# Tuning a nanobody against a TIGR00156 family protein

The target is a TIGR00156 family protein from Enterobacteriaceae, possibly a single domain of it.

Target sequence: MVSSVEQPGYVQGGFTGPAPTQTSVSQAKKQWDDAWVVLEGNIIRQVGHELYEFRDSSGTVYVDIDNKYWMGQTASPADKVHIEGEVDRDWDGIKIDVKNIRVMK

The site spans strands bearing the target's Tyr62, Asp64, Asp88, Asp90 and Lys95, and loops bearing its His49, Glu50, Asp66 and Trp91. The binder is a nanobody (VHH) of 120 residues, with three variable loops, CDR1 to CDR3.

Starting binder sequence: QVQLQESGGGLVQPGGSLRLSCAASGSLSSFNFAGWYRQDPGKGRELVALISNGGITIYAGSVKGRFTISRDNAKNTVYLEMSSLKPEDTAVYYCNARKYYGRFDYKKFWGQGTQVTVSS

Co-folded model of the target and the binder:
Amino acid sequence: MVSSVEQPGYVQGGFTGPAPTQTSVSQAKKQWDDAWVVLEGNIIRQVGHELYEFRDSSGTVYVDIDNKYWMGQTASPADKVHIEGEVDRDWDGIKIDVKNIRVMK
Amino acid sequence: QVQLQESGGGLVQPGGSLRLSCAASGSLSSFNFAGWYRQDPGKGRELVALISNGGITIYAGSVKGRFTISRDNAKNTVYLEMSSLKPEDTAVYYCNARKYYGRFDYKKFWGQGTQVTVSS
């Protein structure tokens, strides 16, 4: 789904070079440990105190979201969310350690 | 909040032995697993050995039979006894501890690392 596009510049300041691109759950699962990933999808259920199941069109993955990163936001399974974080791949499986979440209402 | 401090690294000849220690600043018994990972430059950390609070051990295949992990909860310390060391064991060794809050719901804690060099 990622396409190559020429982005015409709209510059209001700040960094204008390349930025991290959105990935998918299936692509995130192919990354090495500690790789930074950017995902959009839905949190479909809570499976632990700070552990959730996240879904996009390519699959599902567990995500660990410390309560402090919620920043007072709430999400239902119908709410689209943008998450960024690190892949945590180890002997017992894979999850995403989320460092930033934004609920899109 | 917990700090982990490794010691015992150094330079050793092939076939030699070393003992690594990892001291925890908090109660080690509150961590479900503790142990050791190692890292070559430019690579990710790989598991070496883990020990559970109940004494169950996990070893990487490359170190089975040569390395022994143990823990002393009274001293808040995890040990790695390394014997029959090979040049490929050269790496930075990191102490690691895990605290589980539920299935798959855990946090990892890392030490700063200690260098082990095995050279002829």

Numbering runs sequentially along each chain, not by an antibody scheme. Every structure and shift in binding here is computed, and none is measured. Each step changes the best binder so far, called the reference, and is compared with it. The first reference is the starting design, which has no reliably modelled position on the target.

## 1. Y101W and F104L

Q: Do Y101W and F104L leave the binder binding better or worse than the reference?

A: Worse, by prediction. In CDR3, one aromatic side chain grows and another becomes aliphatic. Neither design docks reliably, so contacts cannot explain the loss.

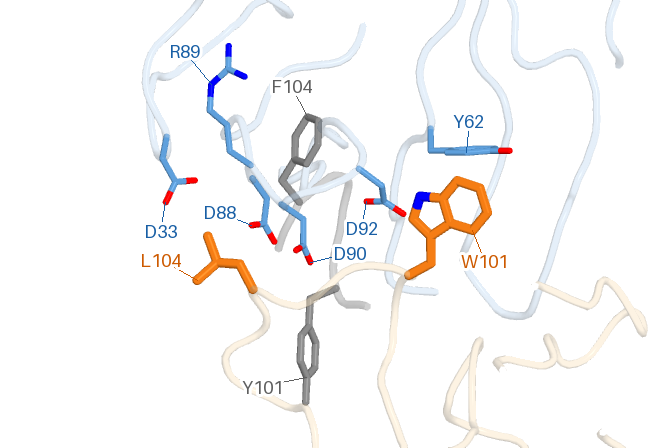
Y101W and F104L near target Tyr62, Asp88 and Asp90, with the old binder laid onto the new pose, old side chains gray, new ones orange and target residues blue. Here and below, any dashes link polar atoms that lie close in one sampled model; the text goes by what most predictions agree on, which may be fewer bonds.

## 2. F33E

Q: If F33E were made, would binding suffer?

A: Yes, it is expected to. A hydrophobic ring in CDR1 becomes a carboxylate. An acidic site might repel it, but without a dependable pose that remains a guess.

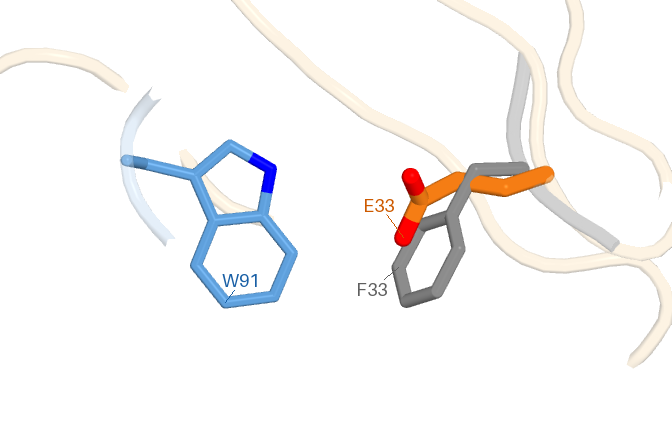
F33E, shown with target Trp91.

## 3. R103K and D105L

Q: Does the variant with R103K and D105L hold the target more tightly?

A: Seemingly not; its predicted grip loosens. CDR3 keeps a positive charge at 103 and loses a negative one at 105. The placement stays uncertain, leaving the cause open.

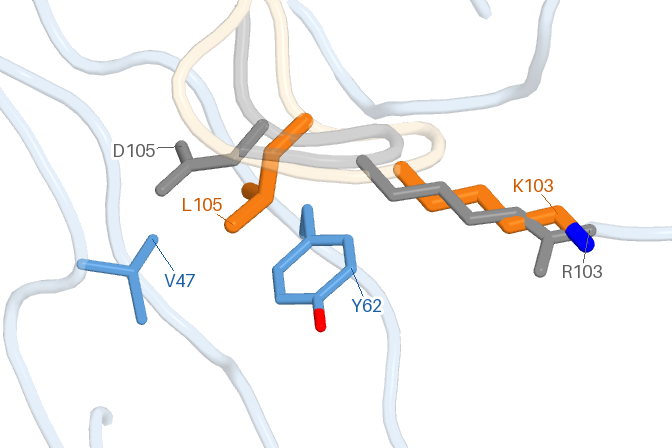
D105L and R103K with target Val47 and Tyr62, the old binder laid onto the new pose.

## 4. R98P and R103K

Q: Do R98P and R103K improve or worsen binding?

A: They worsen it in the model. Proline removes a positive charge and constrains the backbone at the base of CDR3. Either effect could matter, but there are no trustworthy contacts to check.

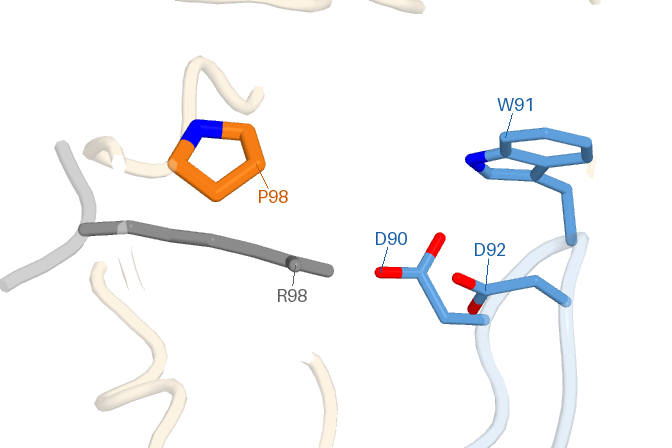
R98P with target Asp90, Trp91 and Asp92.

## 5. F33L and D105N

Q: Could F33L and D105N weaken the interaction?

A: Yes, the prediction is that they do. Position 33 in CDR1 stays hydrophobic, while 105 in CDR3 trades its acid for a neutral amide. No clear binding mode emerges to show why.

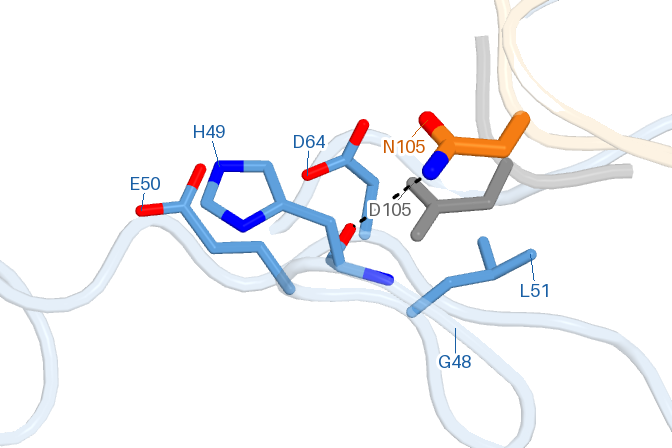
D105N with target His49, Glu50, Leu51 and Asp64.

## 6. F33V and D105W

Q: What is the binding outcome of F33V and D105W?

A: Impaired binding, as computed. CDR1 gets a smaller branched residue and CDR3 a bulky ring. This variant also fails to settle on the target, so the starting design remains the reference.

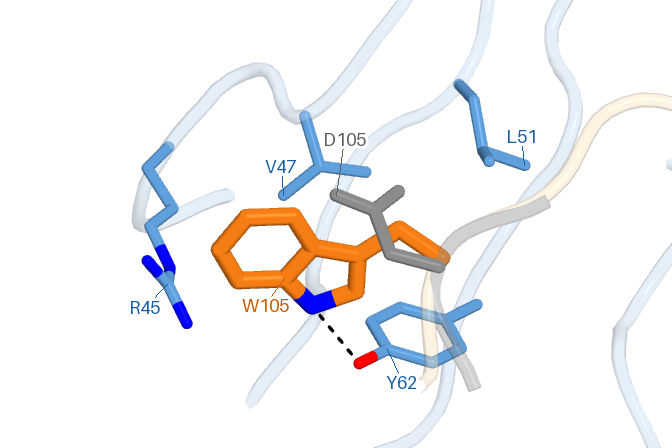
D105W with target Arg45, Val47, Leu51 and Tyr62, the old binder laid onto the new pose.

## 7. F33T and I56S

Q: Do F33T and I56S leave binding better or worse?

A: Better, by prediction, and this pair is carried forward. Hydrophobic residues in CDR1 and CDR2 become small and polar, and the binder now has a credible pose. Neither Thr33 nor Ser56 touches the target steadily, so the benefit may be indirect, and it cannot be assigned to either alone.

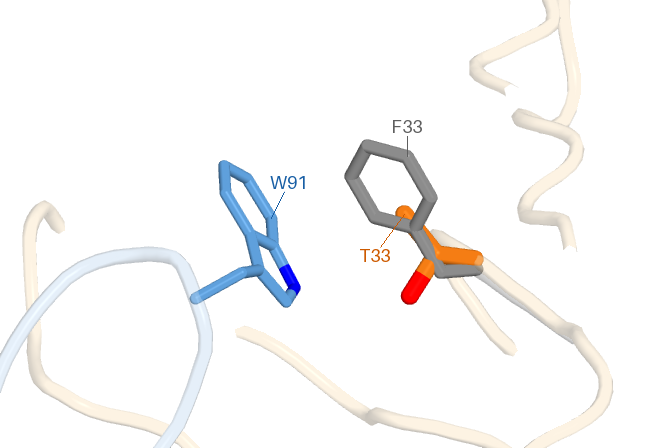
F33T, shown with target Trp91.

## 8. L50A, F104L and K107G

Q: If L50A, F104L and K107G were made, would binding suffer?

A: Yes, and severely in the model. In the reference, CDR2's Leu50 rests against target Trp91. In CDR3, Phe104 leans on target Tyr62, and Lys107 forms salt bridges with target Glu50, Asp64 and Asp66. The variant has no reliable pose. Shortening Leu50 and stripping away the lysine are plausible causes, though the changes are not separated.

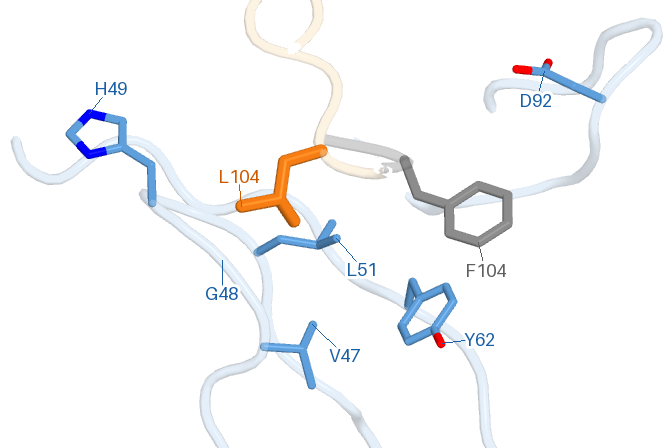
F104L with target His49, Leu51 and Tyr62, the variant laid onto the earlier design's pose.

## 9. R98Y and Y106I

Q: Does the variant with R98Y and Y106I hold on more tightly?

A: Seemingly not; its predicted grip loosens sharply. The binder's Arg98 pairs with target Asp90 and Asp92 and lies against Trp91. Its Tyr106 hydrogen-bonds to target Asp88 and meets Lys95 through packing and a backbone hydrogen bond. Losing both the charge and the hydroxyl at 106 may be why this CDR3 variant no longer docks convincingly.

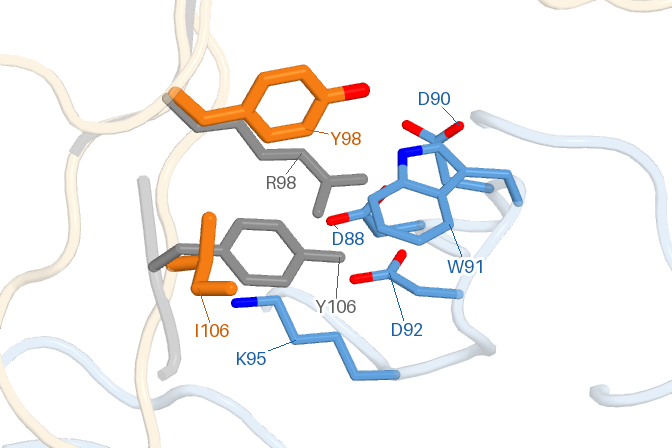
Y106I and R98Y with target Asp88, Asp90, Trp91, Asp92 and Lys95, the variant laid onto the earlier design's pose.

## 10. Y100V and K107N

Q: Do Y100V and K107N improve or worsen binding?

A: They worsen predicted binding greatly, and the pose becomes uncertain. The binder's Tyr100 only grazes target Trp91 and Asp92, whereas Lys107 engages a cluster of acids. Neutral asparagine cannot form those salt bridges, making it the likelier, though unproven, cause.

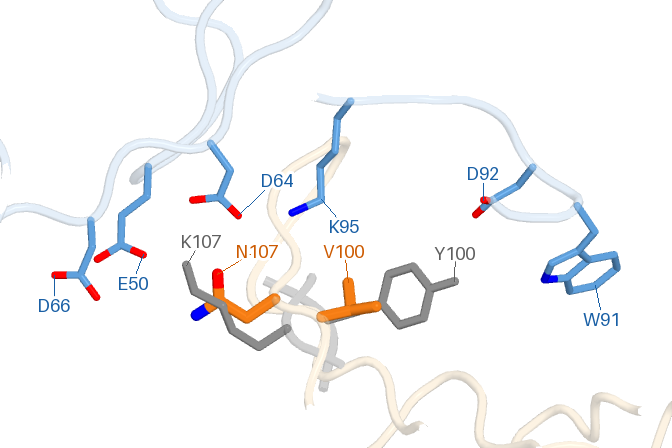
K107N and Y100V with target Glu50, Asp64, Asp66, Trp91 and Asp92.

## 11. D105N

Q: Could D105N weaken the interaction?

A: Yes, the model weakens it markedly and loses the defined pose. The binder's Asp105 hydrogen-bonds to the backbone of target His49 and packs against His49 and Leu51. It also sits near the like-charged target Asp64, so neutralising it looks attractive. The result suggests that the carboxylate's hydrogen bond outweighs that repulsion.

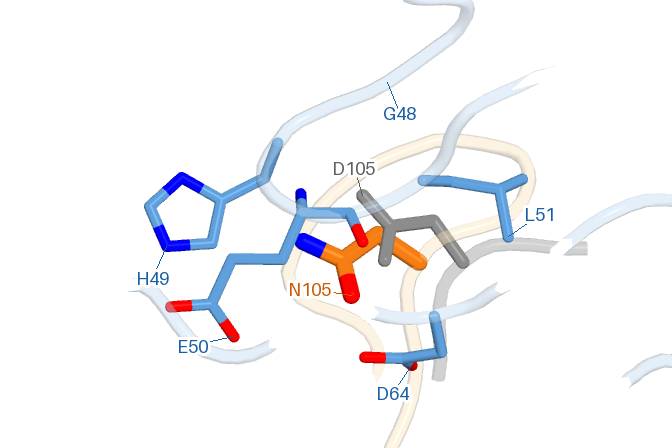
D105N with target His49, Leu51 and Asp64, the variant laid onto the earlier design's pose.

## 12. K107D

Q: What is the binding outcome of K107D?

A: Impaired binding is predicted, with no dependable pose. An acid replaces the lysine that bridges target Glu50, Asp64 and Asp66, presumably turning attraction into repulsion. This isolated change supports a need for positive charge at 107, consistent with steps 8 and 10.

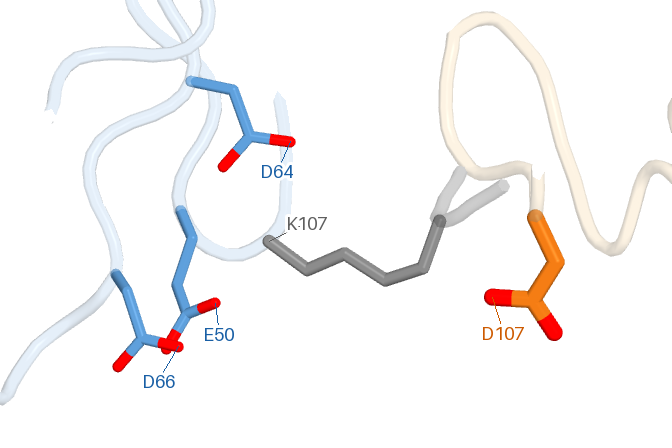
K107D with target Glu50, Asp64 and Asp66.

## 13. L50G and Y106Q

Q: Do L50G and Y106Q leave binding better or worse?

A: Far worse, by prediction, with docking no longer clear. Glycine offers no side chain to target Trp91. Glutamine can hydrogen-bond but lacks the reach and flat ring that tyrosine presents to target Asp88 and Lys95. Either loss could be responsible.

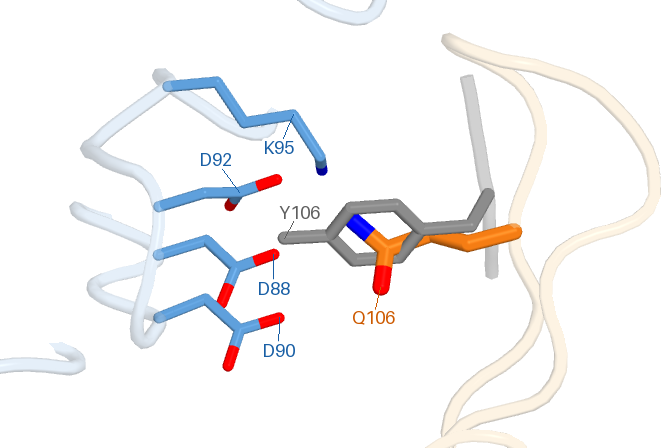
Y106Q with target Asp88, Asp90, Asp92 and Lys95.

## 14. L50F, Y106E and K108Y

Q: If L50F, Y106E and K108Y were made, would binding suffer?

A: Yes, it is expected to suffer heavily. The reference's Lys108 in CDR3 packs against and forms salt bridges with target Asp88 and Asp90. The variant removes that charge, adds an acid at 106 and enlarges the residue facing target Trp91. Charge mismatch or crowding could account for its unsettled pose.

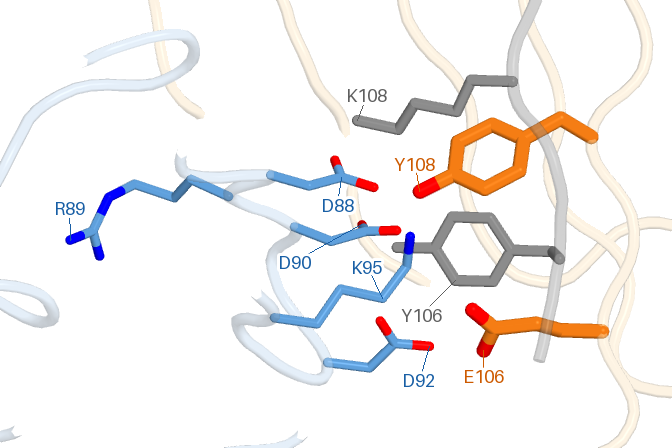
K108Y and Y106E with target Asp88, Arg89, Asp90 and Lys95.

## 15. F104M and Y106G

Q: Does the variant with F104M and Y106G hold on more tightly?

A: Seemingly not; its modelled grip loosens and its placement is unclear. Flexible methionine replaces the ring against target Tyr62, while glycine gives up the side-chain contacts with target Asp88 and Lys95. Every replacement of Tyr106 so far loses, though always alongside other changes.

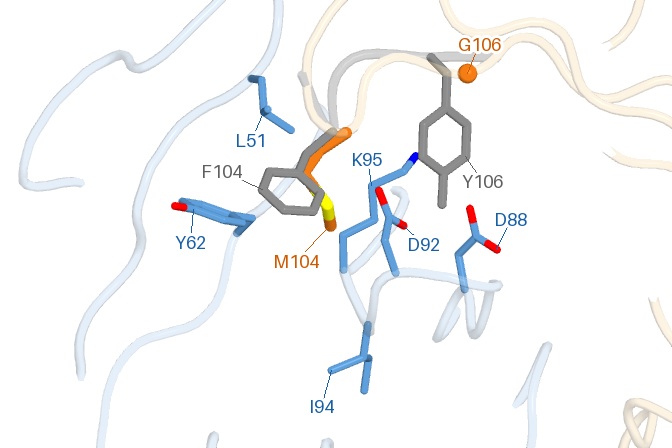
F104M and Y106G with target Leu51, Tyr62, Asp88 and Lys95.

## 16. Y101W and K108R

Q: Do Y101W and K108R improve or worsen binding?

A: They improve it in the model, and both enter the reference. Trp101 packs against target His49, as the tyrosine does. Arg108 keeps the salt bridges to target Asp88 and Asp90 and adds Asp33 and Asp34, though it no longer packs on Asp90. The binder's Tyr106 and Lys107 also gain packing against target Asp88 and Asp64, respectively. Arginine's broad charged group plausibly suits this acidic cluster, but neither change is tested alone.

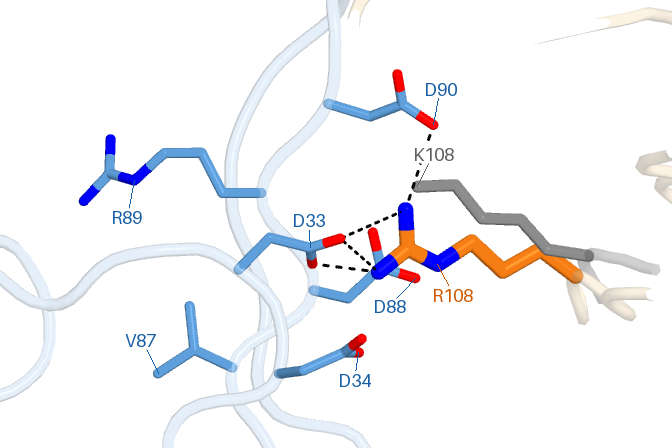
K108R with target Asp33, Asp34, Asp88 and Asp90.

## 17. F104L

Q: Could F104L weaken the interaction?

A: Unlikely; it is predicted to strengthen it, and the change is kept. Leu104 retains phenylalanine's packing on target Tyr62 and its backbone hydrogen bond to target Lys95, and also touches target Gly93. The branched side chain may fit this spot more snugly. The losses in steps 1 and 8 may therefore reflect the accompanying changes or the different background.

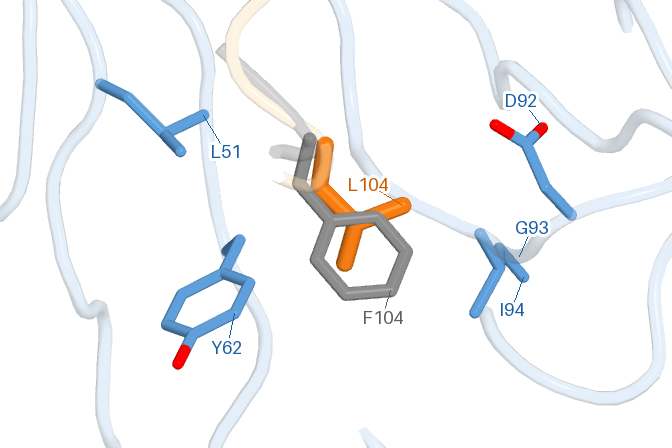
F104L with target Leu51, Tyr62 and Gly93.

## 18. S52T, K99I and Y100S

Q: What is the binding outcome of S52T, K99I and Y100S?

A: Improved binding is predicted, and all are kept. Positions 52 in CDR2 and 99 in CDR3 make no lasting target contact before or after, and Ser100 drops tyrosine's faint touch on target Trp91 and Asp92. The contacts do not explain the gain; an effect on loop shape is possible.

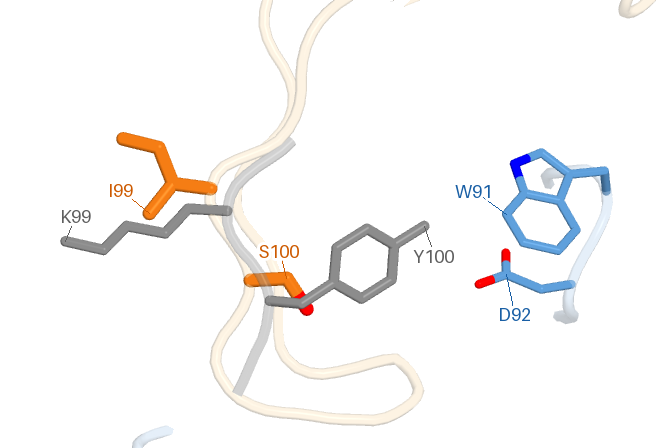
Y100S and K99I with target Trp91 and Asp92.

## What the target wants from a binder

The best design is the one from step 18, carrying F33T, S52T, I56S, K99I, Y100S, Y101W, F104L and K108R. Its predicted binding is far better than the start's, and its modelled interface is moderately confident.

Final binder sequence: QVQLQESGGGLVQPGGSLRLSCAASGSLSSFNTAGWYRQDPGKGRELVALITNGGSTIYAGSVKGRFTISRDNAKNTVYLEMSSLKPEDTAVYYCNARISWGRLDYKRFWGQGTQVTVSS

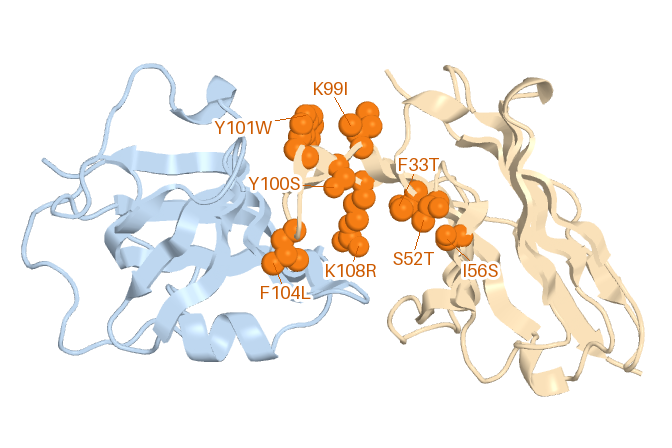
The final complex, target pale blue and binder pale orange, with side chains that differ from the start as orange spheres.

The predictions favor a CDR3 that places positive charges against the target's acids. The binder's Arg98 meets Asp90 and Asp92, its Lys107 meets Glu50, Asp64 and Asp66, and its Arg108 meets Asp33, Asp34, Asp88 and Asp90.

Between these charges, the favored binder residues are leucine at 104 against target Tyr62 and Gly93, aspartate at 105 for the backbone of target His49, and tyrosine at 106 for target Asp88 and Lys95. An aromatic at 101 covers target His49. The binder's Leu50 and framework Leu47 pack against target Trp91, and framework Tyr37 hydrogen-bonds to target Asp90, although these framework positions are never varied. Small polar residues at binder positions 33 and 56 are favored as a pair, despite making no steady contact.

The predictions argue most directly against reversing the charge at 107 or turning Asp105 into asparagine, even with a target acid nearby. Combined changes also caution against removing the charge at 98, 107 or 108, replacing Tyr106, or resizing Leu50. Whether any of these designs really binds remains unknown.